# Antibody variants against a DUF3969 family protein

The target is a DUF3969 family protein from Enterobacterales.

Target sequence: MKNDMSVIVSMLCKKTPKVMNLIQESLDIFIALRCSSVEEIMNDKTLLDDLNRYVNETLYDEMDLEYGSVIIKIVSNK

Starting antibody Fv, with its heavy chain (HC) and light chain (LC) each numbered sequentially: VH: QVQLQESGPGLVKPSQTLSLTCSFSGFSHSARRLSAGWIRQPSGKGLEWLAHIKWGDEKYYNPSLKSRLTISKDTSKNQVSLKITSVTAADTAVYFCAHLRSLGNIFDYWGQGTLVTVSS VL: DIQMTQSTSSLSASVGDRVTITCRASQSIGKNLNWYQQKPGKAVKLLIYYAINLRSGVPSRFSGSGSGTDYTLTISSLQQEDFATYFCQQFYSSAWTFGQGTKLEIK

In silico complex, binder last:
């Protein structure tokens, strides 16, 4: 499948390998639980909001990072 | 450095209570948010999940052993403990503790294991 | 309880081989499955989470696939350090179970 989309991560926290790994793992888990692809999230604002909540809750639970430290956006590659 | 260290008695007599402790260090979260579980492996056999505790203190037990198991957390010591009552030779195994992601249900870091032998 | 069956308990292979290890659940588990690697005297390692996702730091020769009841761990080109026992584990139900393990040995 051609990759026509990009996942953009905006961070207010220190970018470290551990934080980036947790973000990627959280995205993978969210997709497994709630959808089948990144494209579904791009097309559904509710899923995007839920993804952002999931990622920030994980970062709070595992890294003690303040909620809102990370914002996930999914954009079309044109 | 993330480290998990099991501590146990080595040898336990039948009918006694087996007590195990897992000490955690190097994790970025507070001890209050610690989630962890216990898994055992008899010699030459597979892995058997025993119990886990989530950071909200919700506890989950293997149904076949539930009446004999107690999992607990001591946040002041950054430890998770397991008790198994009324042990028999069938409880002889290597006991592992493992860190549990609070969301996601994965054991992402494991201890080296500690052998417990149940013998007269 | 959900039974996890690894039909092969021991598998012999040579360095460089492509190896597949299978795991079957007694009911659909919706990719709620992890793969672990165990070597004697060492901490167990998580390799694959949620059936298909490679853990950071695990070599790219490892991959997971499957859905429903049938799951596969694949090593594309076996290395010396890959000789170990591999376990699948379901977490779909509240009673978590492992497969009995597949020991990968040098041919």
């Amino acid at each position: 499948m051609k990759n026509d989309m990009s996942v953009i991560v905006s961070m207010l926290c220190k970018k470290t390998p551990k934080v980036m790994n947790l973000i990627q793992e959280s995205l993978d888990i969210f997709i497994a639980l709630r959808c089948s692809s990144v494209e579904e999230i791009m097309n559904d604002k509710t899923l995007l909001d839920d993804l952002n909540r999931y990622v920030n809750e994980t970062l709070y639970d595992e890294m003690d990072l303040e909620y809102g430290s990370v914002i996930i956006k999914i954009v079309s590659n044109k | 450095q993330v480290q998990l260290q099991e501590s146990g008695p080595g040898l336990v007599k039948p009918s006694q209570t087996l007590s195990l402790t897992c000490s955690f260090s190097g994790f970025s979260h507070s001890a209050r948010r610690l989630s962890a579980g216990w898994i055992r492996q008899p010699s030459g056999k597979g892995l058997e999940w025993l119990a886990h505790i989530k950071w909200g203190d919700e506890k989950y037990y293997n149904p076949s052993l539930k009446s004999r198991l107690t999992i607990s957390k001591d946040t002041s010591k950054n430890q998770v403990s397991l008790k198994i009552t009324s042990v028999t030779a069938a409880d002889t195994a290597v006991y592992f503790c493992a860190h549990l992601r609070s969301l996601g249900n994965i054991f992402d870091y494991w201890g080296q294991g500690t052998l417990v032998t149940v013998s007269s | 309880d959900i039974q996890m069956t690894q039909s092969t308990s021991s598998l012999s292979a040579s360095v460089g081989d492509r190896v597949t290890i299978t795991c079957r659940a007694s009911q659909s588990i919706g990719k709620n499955l992890n793969w672990y690697q165990q070597k004697p005297g060492k901490a167990v390692k998580l390799l694959i989470y949620y059936a298909i996702n490679l853990r950071s730091g695990v070599p790219s020769r490892f991959s997971g696939s499957g859905s429903g009841t049938d799951y596969t761990l694949t090593i594309s080109s076996l290395q010396q350090e890959d000789f170990a026992t591999y376990f699948c584990q379901q977490f779909y139900s509240s009673a978590w179970t492992f497969g009995q393990g597949t020991k990968l040995e040098i041919k």

Nothing here is measured at the bench: all structures and binding effects are computational predictions.

## Round 1: HC H29V

For the HC H29V variant, the predicted strength of binding shrinks sharply. HC H29, in CDR-H1, rests against target D61 and E62, and with valine there the antibody has no reliable placement. A short, branched hydrocarbon may be a poor substitute for a polar ring beside these acidic residues. The starting design remains the running best.

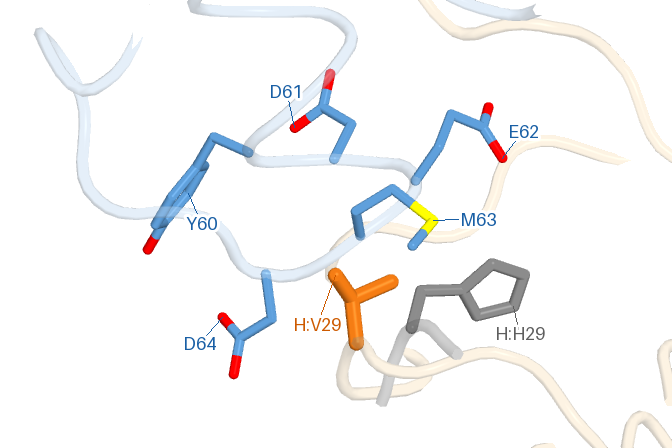
HC H29V, with the old side chain in gray, the new one in orange and target residues Y60 through D64 in blue. Each close-up shows one of several predicted models, with close polar atoms joined by dashes; the text goes by what most predictions agree on, which may be fewer bonds.

## Round 2: HC L100Q and LC S56E

HC L100Q with LC S56E is expected to weaken binding greatly. HC L100, in CDR-H3, only grazes target E62, while LC S56, in CDR-L2, hydrogen-bonds to target N21. The variant's binding geometry is uncertain. Glutamate may be repelled by nearby target E25, or glutamine may unsettle CDR-H3. Neither mutation is kept.

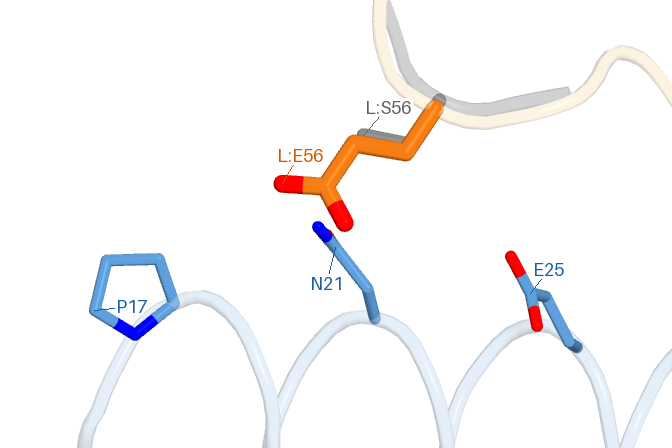
LC S56E, overlaid on the running best's pose, with target P17, N21 and E25.

## Round 3: HC S28Q and HC G104H

Per the model, HC S28Q with HC G104H probably enhances recognition of the target by a wide margin. At HC 28, in CDR-H1, glutamine lies against target M63 as serine does. In CDR-H3, HC G104 merely brushes target Y54, whereas histidine fits among target S26, I29, Y54 and T58 and hydrogen-bonds to S26 and T58.

Contacts around target D61 also shift: HC W55 gains a hydrogen bond to it, while HC R33 and HC S102 lose theirs. HC D108 comes close to the like-charged target E62. Filling a partly polar space with a hydrogen-bonding ring is a plausible source of the gain, although neither mutation is tested alone. Both pass into the new running best.

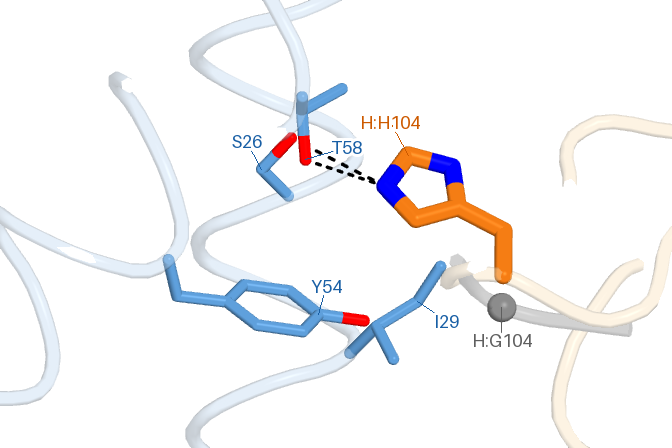
HC G104H with target S26, I29, Y54 and T58.

## Round 4: HC Q28S and HC R101K

Provided HC Q28S and HC R101K are present, the binder's hold on the target is predicted to loosen. The restored serine still touches target M63. In CDR-H3, lysine keeps arginine's salt bridge to target E25 and its contacts with target L22 and E62. These direct contacts do not explain the decline, though HC H104 loses its hydrogen bond to target T58, which may contribute. The pair is dropped.

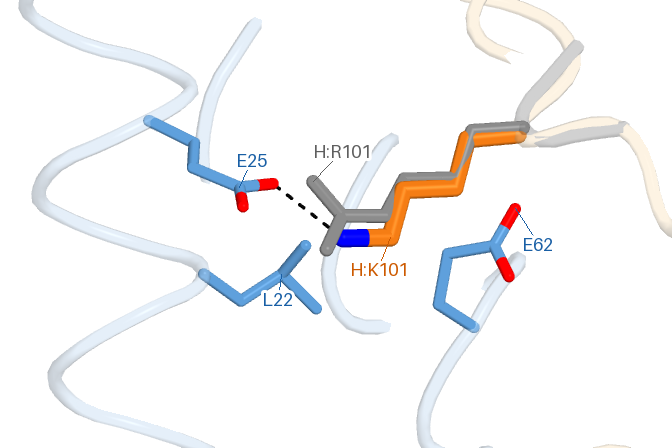
HC R101K with target L22, E25 and E62.

## Round 5: HC H29T

With HC H29T, the modelled complex seems much more loosely bound. Threonine preserves histidine's contact with target E62 and even adds a hydrogen bond to the backbone of target D61, while LC S56 loses its packing against target N21. So large a decline is hard to read from the contacts. Since valine also fares badly, the size or shape of the histidine ring may matter more than polarity alone. HC H29 stays.

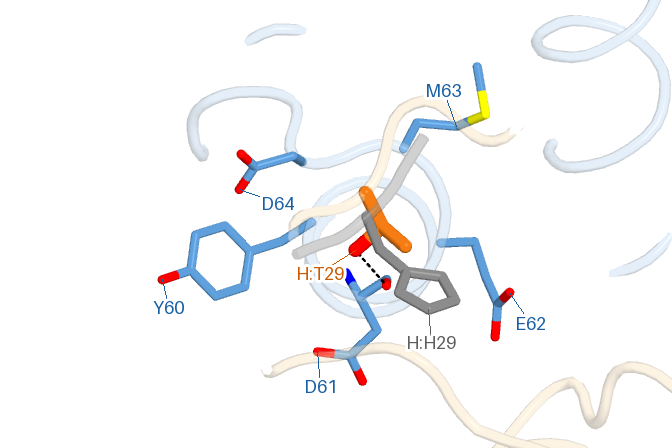
HC H29T beside target residues Y60 through D64.

## Round 6: HC R33W and LC Y50H

For the variant carrying HC R33W and LC Y50H, computed binding strength falls steeply. HC R33, in CDR-H1, hydrogen-bonds to target Y60 and forms a salt bridge with target D64. LC Y50, in CDR-L2, covers target I29, A32 and L33. No dependable structure emerges for the variant. Tryptophan cannot supply the charge, and histidine offers less surface to the hydrophobic patch, so either could be costly. Both are discarded.

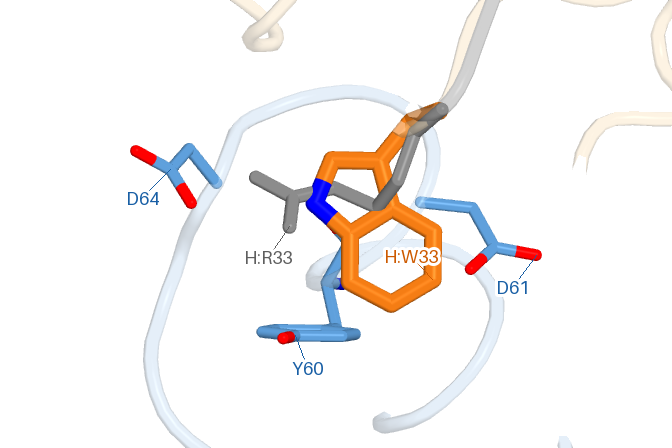
HC R33W, superimposed on the running best's pose, with target Y60, D61 and D64.

## Round 7: HC R101S

HC R101S is expected to weaken binding severely. Arginine lies along target L22 and E62 and pairs its charge with target E25. With serine, the model cannot place the antibody with confidence. The single mutation isolates this position, and the likely reason for the loss is that serine has neither the reach for that packing nor the charge for the salt bridge. The running best keeps arginine.

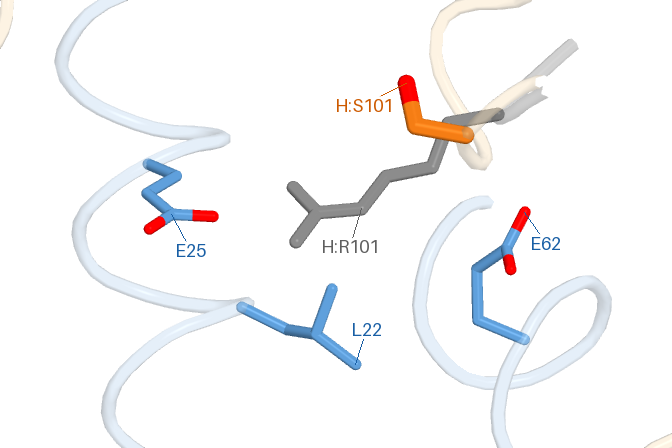
HC R101S, laid onto the running best's pose, with target L22, E25 and E62.

## Round 8: HC W55R

Per the model, HC W55R probably enhances recognition of the target. In CDR-H2, tryptophan touches target D61 and hydrogen-bonds to it. Arginine keeps the contact and forms a salt bridge instead, and HC L103 gains packing against target T58. A positive charge appears to suit this acidic stretch better than a neutral hydrogen-bond donor does. HC W55R joins the running best.

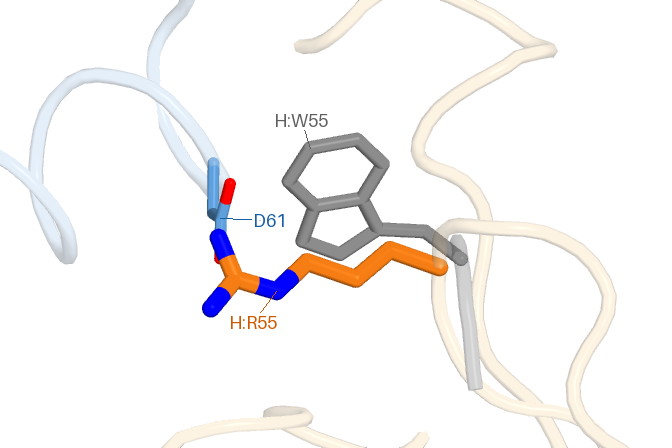
HC W55R with target D61.

## Round 9: LC Y49K

With LC Y49K in place, the binder's predicted hold loosens drastically. LC Y49 is a framework residue, yet it lies across target E25, D28 and I29 and hydrogen-bonds to D28. The lysine variant has no well-defined binding mode. Although the neighborhood is acidic, a flexible cation apparently cannot replace a broad ring tipped with a hydroxyl. The tyrosine is retained.

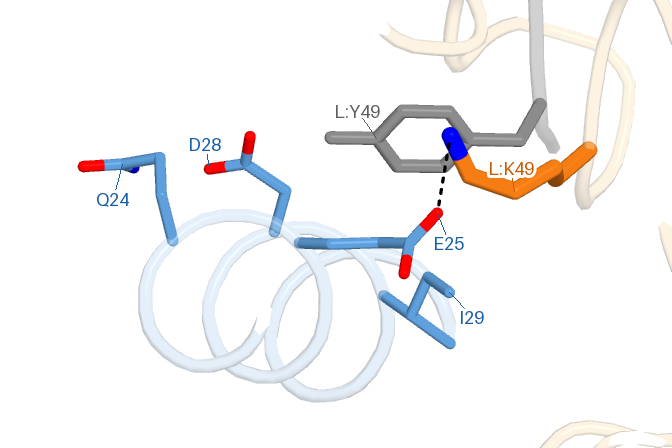
LC Y49K with target Q24, E25, D28 and I29.

## Round 10: HC Q28I and LC Y49H

With HC Q28I and LC Y49H, the computed complex seems more loosely bound. Isoleucine maintains glutamine's contact with target M63. Histidine still meets target E25 and I29 but loses tyrosine's packing and hydrogen bond with target D28, and neighboring LC Y50 no longer touches target A32. These losses suggest that the smaller ring falls short, though a cost from isoleucine cannot be excluded. The running best is unchanged.

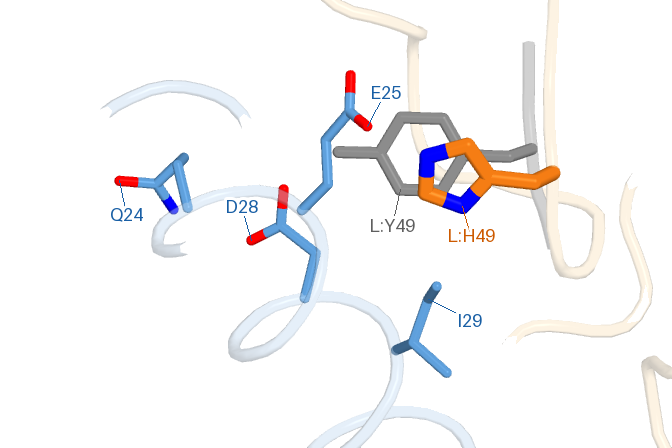
LC Y49H with target Q24, E25, D28 and I29.

## Round 11: HC Q28F

For the HC Q28F variant, the predicted strength of binding persists at about the same level. Phenylalanine takes over glutamine's contact with target M63, while HC L103 loses its contact with target T58. Serine, glutamine, isoleucine and phenylalanine all reach that methionine, which suggests a contact with loose chemical requirements. Glutamine stays in the running best.

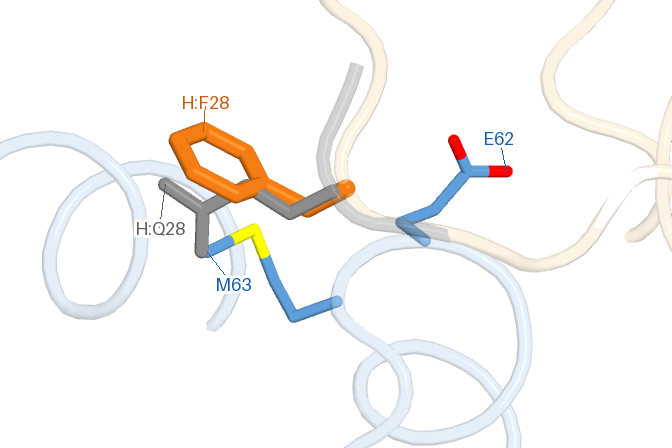
HC Q28F with target E62 and M63.

## Round 12: LC Y49H and LC N53R

LC Y49H together with LC N53R is expected to weaken binding greatly. Both original residues meet target D28: LC Y49 hydrogen-bonds to it, and LC N53, in CDR-L2, rests against it. The variant's pose is too uncertain to interpret. Histidine may again give up the bond to that aspartate, and arginine, despite its complementary charge, brings no evident rescue. Neither is carried forward.

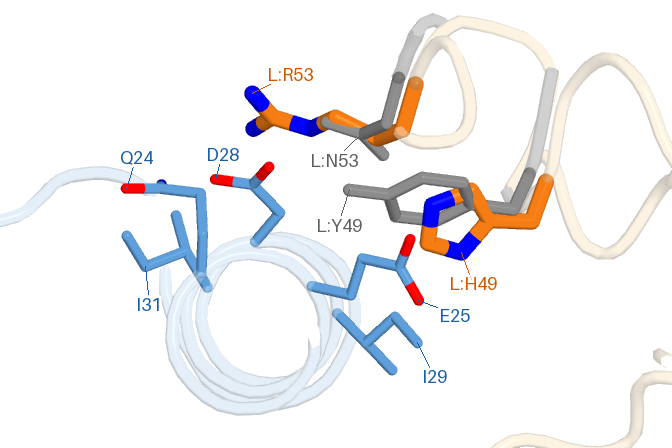
LC Y49H and LC N53R with target Q24, E25, D28, I29 and I31.

## Round 13: HC G26Y and LC R55V

Per the model, HC G26Y with LC R55V probably impairs recognition severely. HC 26, in CDR-H1, makes no lasting target contact as either residue. LC R55, in CDR-L2, forms a salt bridge with target E25 in the starting design but only skims it in the running best, and valine makes no steady contact.

Elsewhere, HC Q28 loses contact with target M63, and HC L103 with target T58. The direct contacts explain little; a changed loop shape or the loss of positive charge near an acidic surface could be responsible. The pair is set aside.

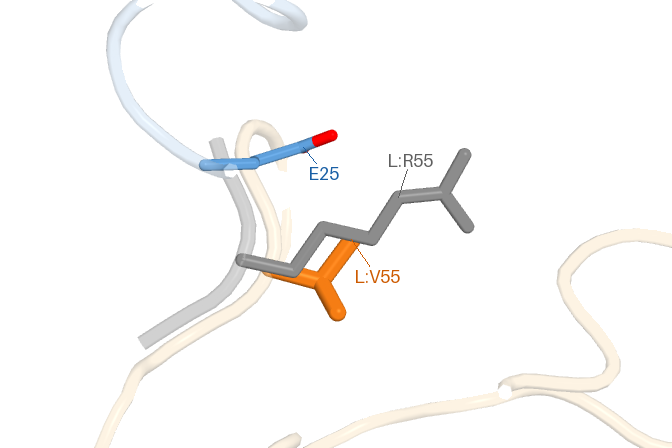
LC R55V with target E25.

## Round 14: HC R33H and LC N32Y

Provided HC R33H and LC N32Y are present, the binder's hold is predicted to tighten. At HC 33, histidine trades the salt bridge with target D64 for a hydrogen bond and close packing. It loses arginine's bond to the side chain of target Y60, but bonds to the backbone of both Y60 and D61.

In CDR-L1, LC N32 has no stable partner, whereas tyrosine reaches target L33. LC K31 now touches target A32, and the HC S30 backbone bonds to target D64. Wider hydrophobic coverage and the rearranged hydrogen bonds may both help, but their shares cannot be separated. Both mutations enter the running best.

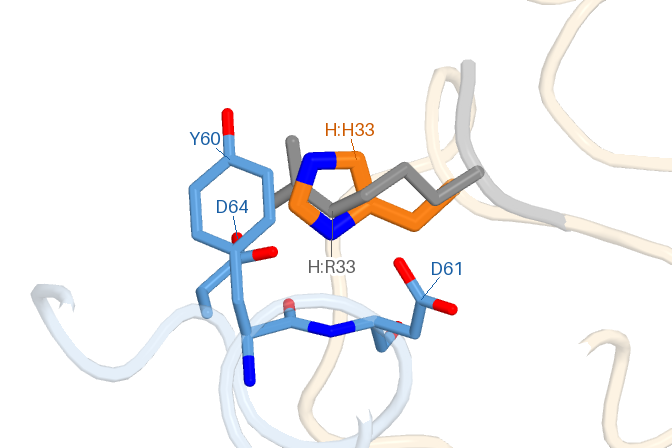
HC R33H with target Y60, D61 and D64.

## Round 15: HC R101G and LC S56I

With HC R101G and LC S56I, the modelled complex seems far more loosely bound. Glycine removes the side chain that pairs with target E25. Isoleucine removes the hydroxyl of LC S56, a residue that now hydrogen-bonds to target N21 and E25. No convincing arrangement is found for the variant, perhaps because both mutations disturb the same polar cluster. Neither is kept.

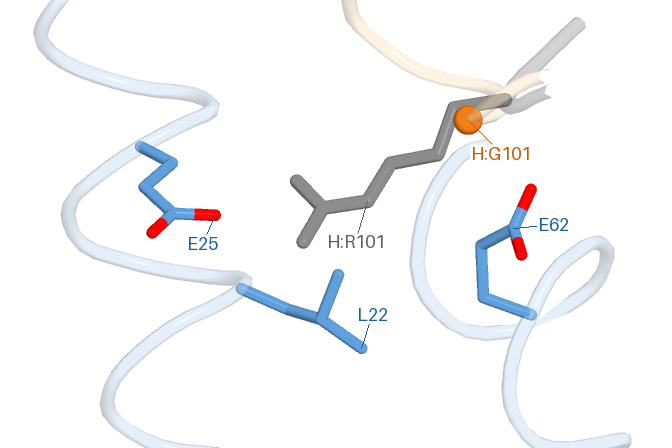
HC R101G, overlaid on the running best's pose, with target L22, E25 and E62.

## Round 16: HC H99Y and LC Y49R

For the variant with HC H99Y and LC Y49R, expected binding strength shrinks sharply. HC H99, in CDR-H3, makes only glancing contact with target E62, whereas LC Y49 spans target E25, D28 and I29. The new contacts cannot be assigned reliably. Arginine, like lysine, may be unable to reproduce the tyrosine's fit, though extra bulk at HC 99 could also hurt. The running best stands.

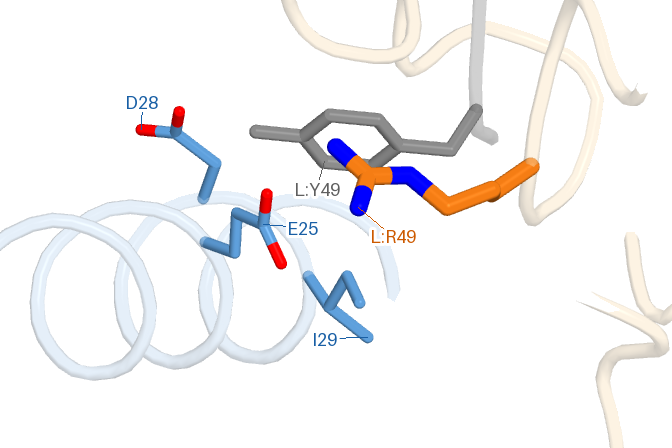
LC Y49R with target E25, D28 and I29.

## Round 17: HC R101H and LC Y50W

HC R101H with LC Y50W is expected to weaken binding by a large margin. Histidine replaces the salt bridge to target E25 with a hydrogen bond and no longer reaches target L22. Tryptophan covers target I29, A32 and L33 as tyrosine does. HC H104 gains contact with target E25, but HC H33 lets go of target D61. The result is consistent with a need for length and charge at HC 101, although tryptophan's effect is not isolated. Both are dropped.

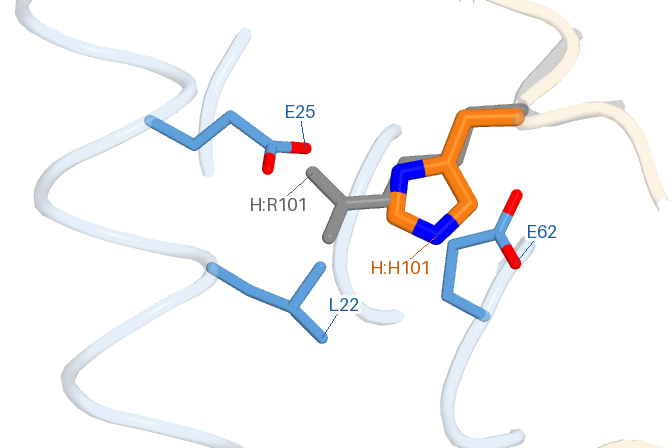
HC R101H with target L22, E25 and E62.

## Round 18: HC H104F and LC Y50E

Per the model, HC H104F with LC Y50E probably impairs recognition greatly. Phenylalanine keeps a ring but cannot make histidine's hydrogen bonds to target S26 and T58. Glutamate would bring a charge to the nonpolar target I29, A32 and L33, which tyrosine covers. Either could account for the decline, but the variant gives no trustworthy pose to inspect. Neither is adopted.

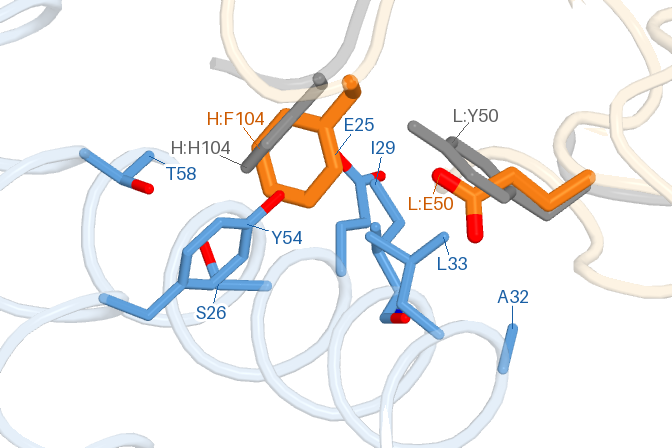
HC H104F and LC Y50E, superimposed on the running best's pose, with target E25, S26, I29, A32, L33, Y54 and T58.

## The resulting design: HC S28Q, R33H, W55R and G104H with LC N32Y

The best design overall is the round 14 variant, which also carries the mutations of rounds 3 and 8. It is predicted to bind far better than the starting design, and its interface is modelled with confidence.

Final sequence: VH: QVQLQESGPGLVKPSQTLSLTCSFSGFQHSARHLSAGWIRQPSGKGLEWLAHIKRGDEKYYNPSLKSRLTISKDTSKNQVSLKITSVTAADTAVYFCAHLRSLHNIFDYWGQGTLVTVSS VL: DIQMTQSTSSLSASVGDRVTITCRASQSIGKYLNWYQQKPGKAVKLLIYYAINLRSGVPSRFSGSGSGTDYTLTISSLQQEDFATYFCQQFYSSAWTFGQGTKLEIK

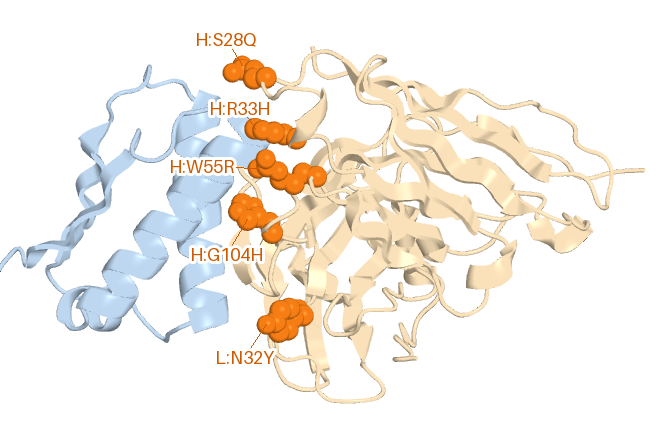
The whole final complex, with the target in pale blue, the binder in pale orange and side chains that differ from the start as orange spheres.

## What this target wants from a binder

On this largely helical, acidic surface, the predictions favor positive charge at particular places: arginine at HC 101, reaching target L22 and E25, and arginine at HC 55, paired with target D61. They also favor designs with polar rings at HC 29, beside target E62, and at HC 104, between target S26 and T58. Histidine at HC 33 can engage target Y60, D61 and D64 without a salt bridge, at least in the company of LC Y32. HC 28 is more permissive, accepting glutamine or phenylalanine about equally.

On the light chain, the favored design uses tyrosines: LC Y49 for packing and a hydrogen bond to target D28, and LC Y50 and LC Y32 for the hydrophobic patch of target I29, A32 and L33. A small hydrogen-bonding serine at LC 56 meets target N21 and E25.

The predictions argue most directly against valine or threonine at HC 29, serine at HC 101 and lysine at LC 49. Acidic residues at LC 50 or LC 56, phenylalanine at HC 104, and replacement of HC G26 and LC R55 also warrant caution, though that evidence comes only from paired mutations. Complementary charge appears to help where the side chain also preserves the local fit.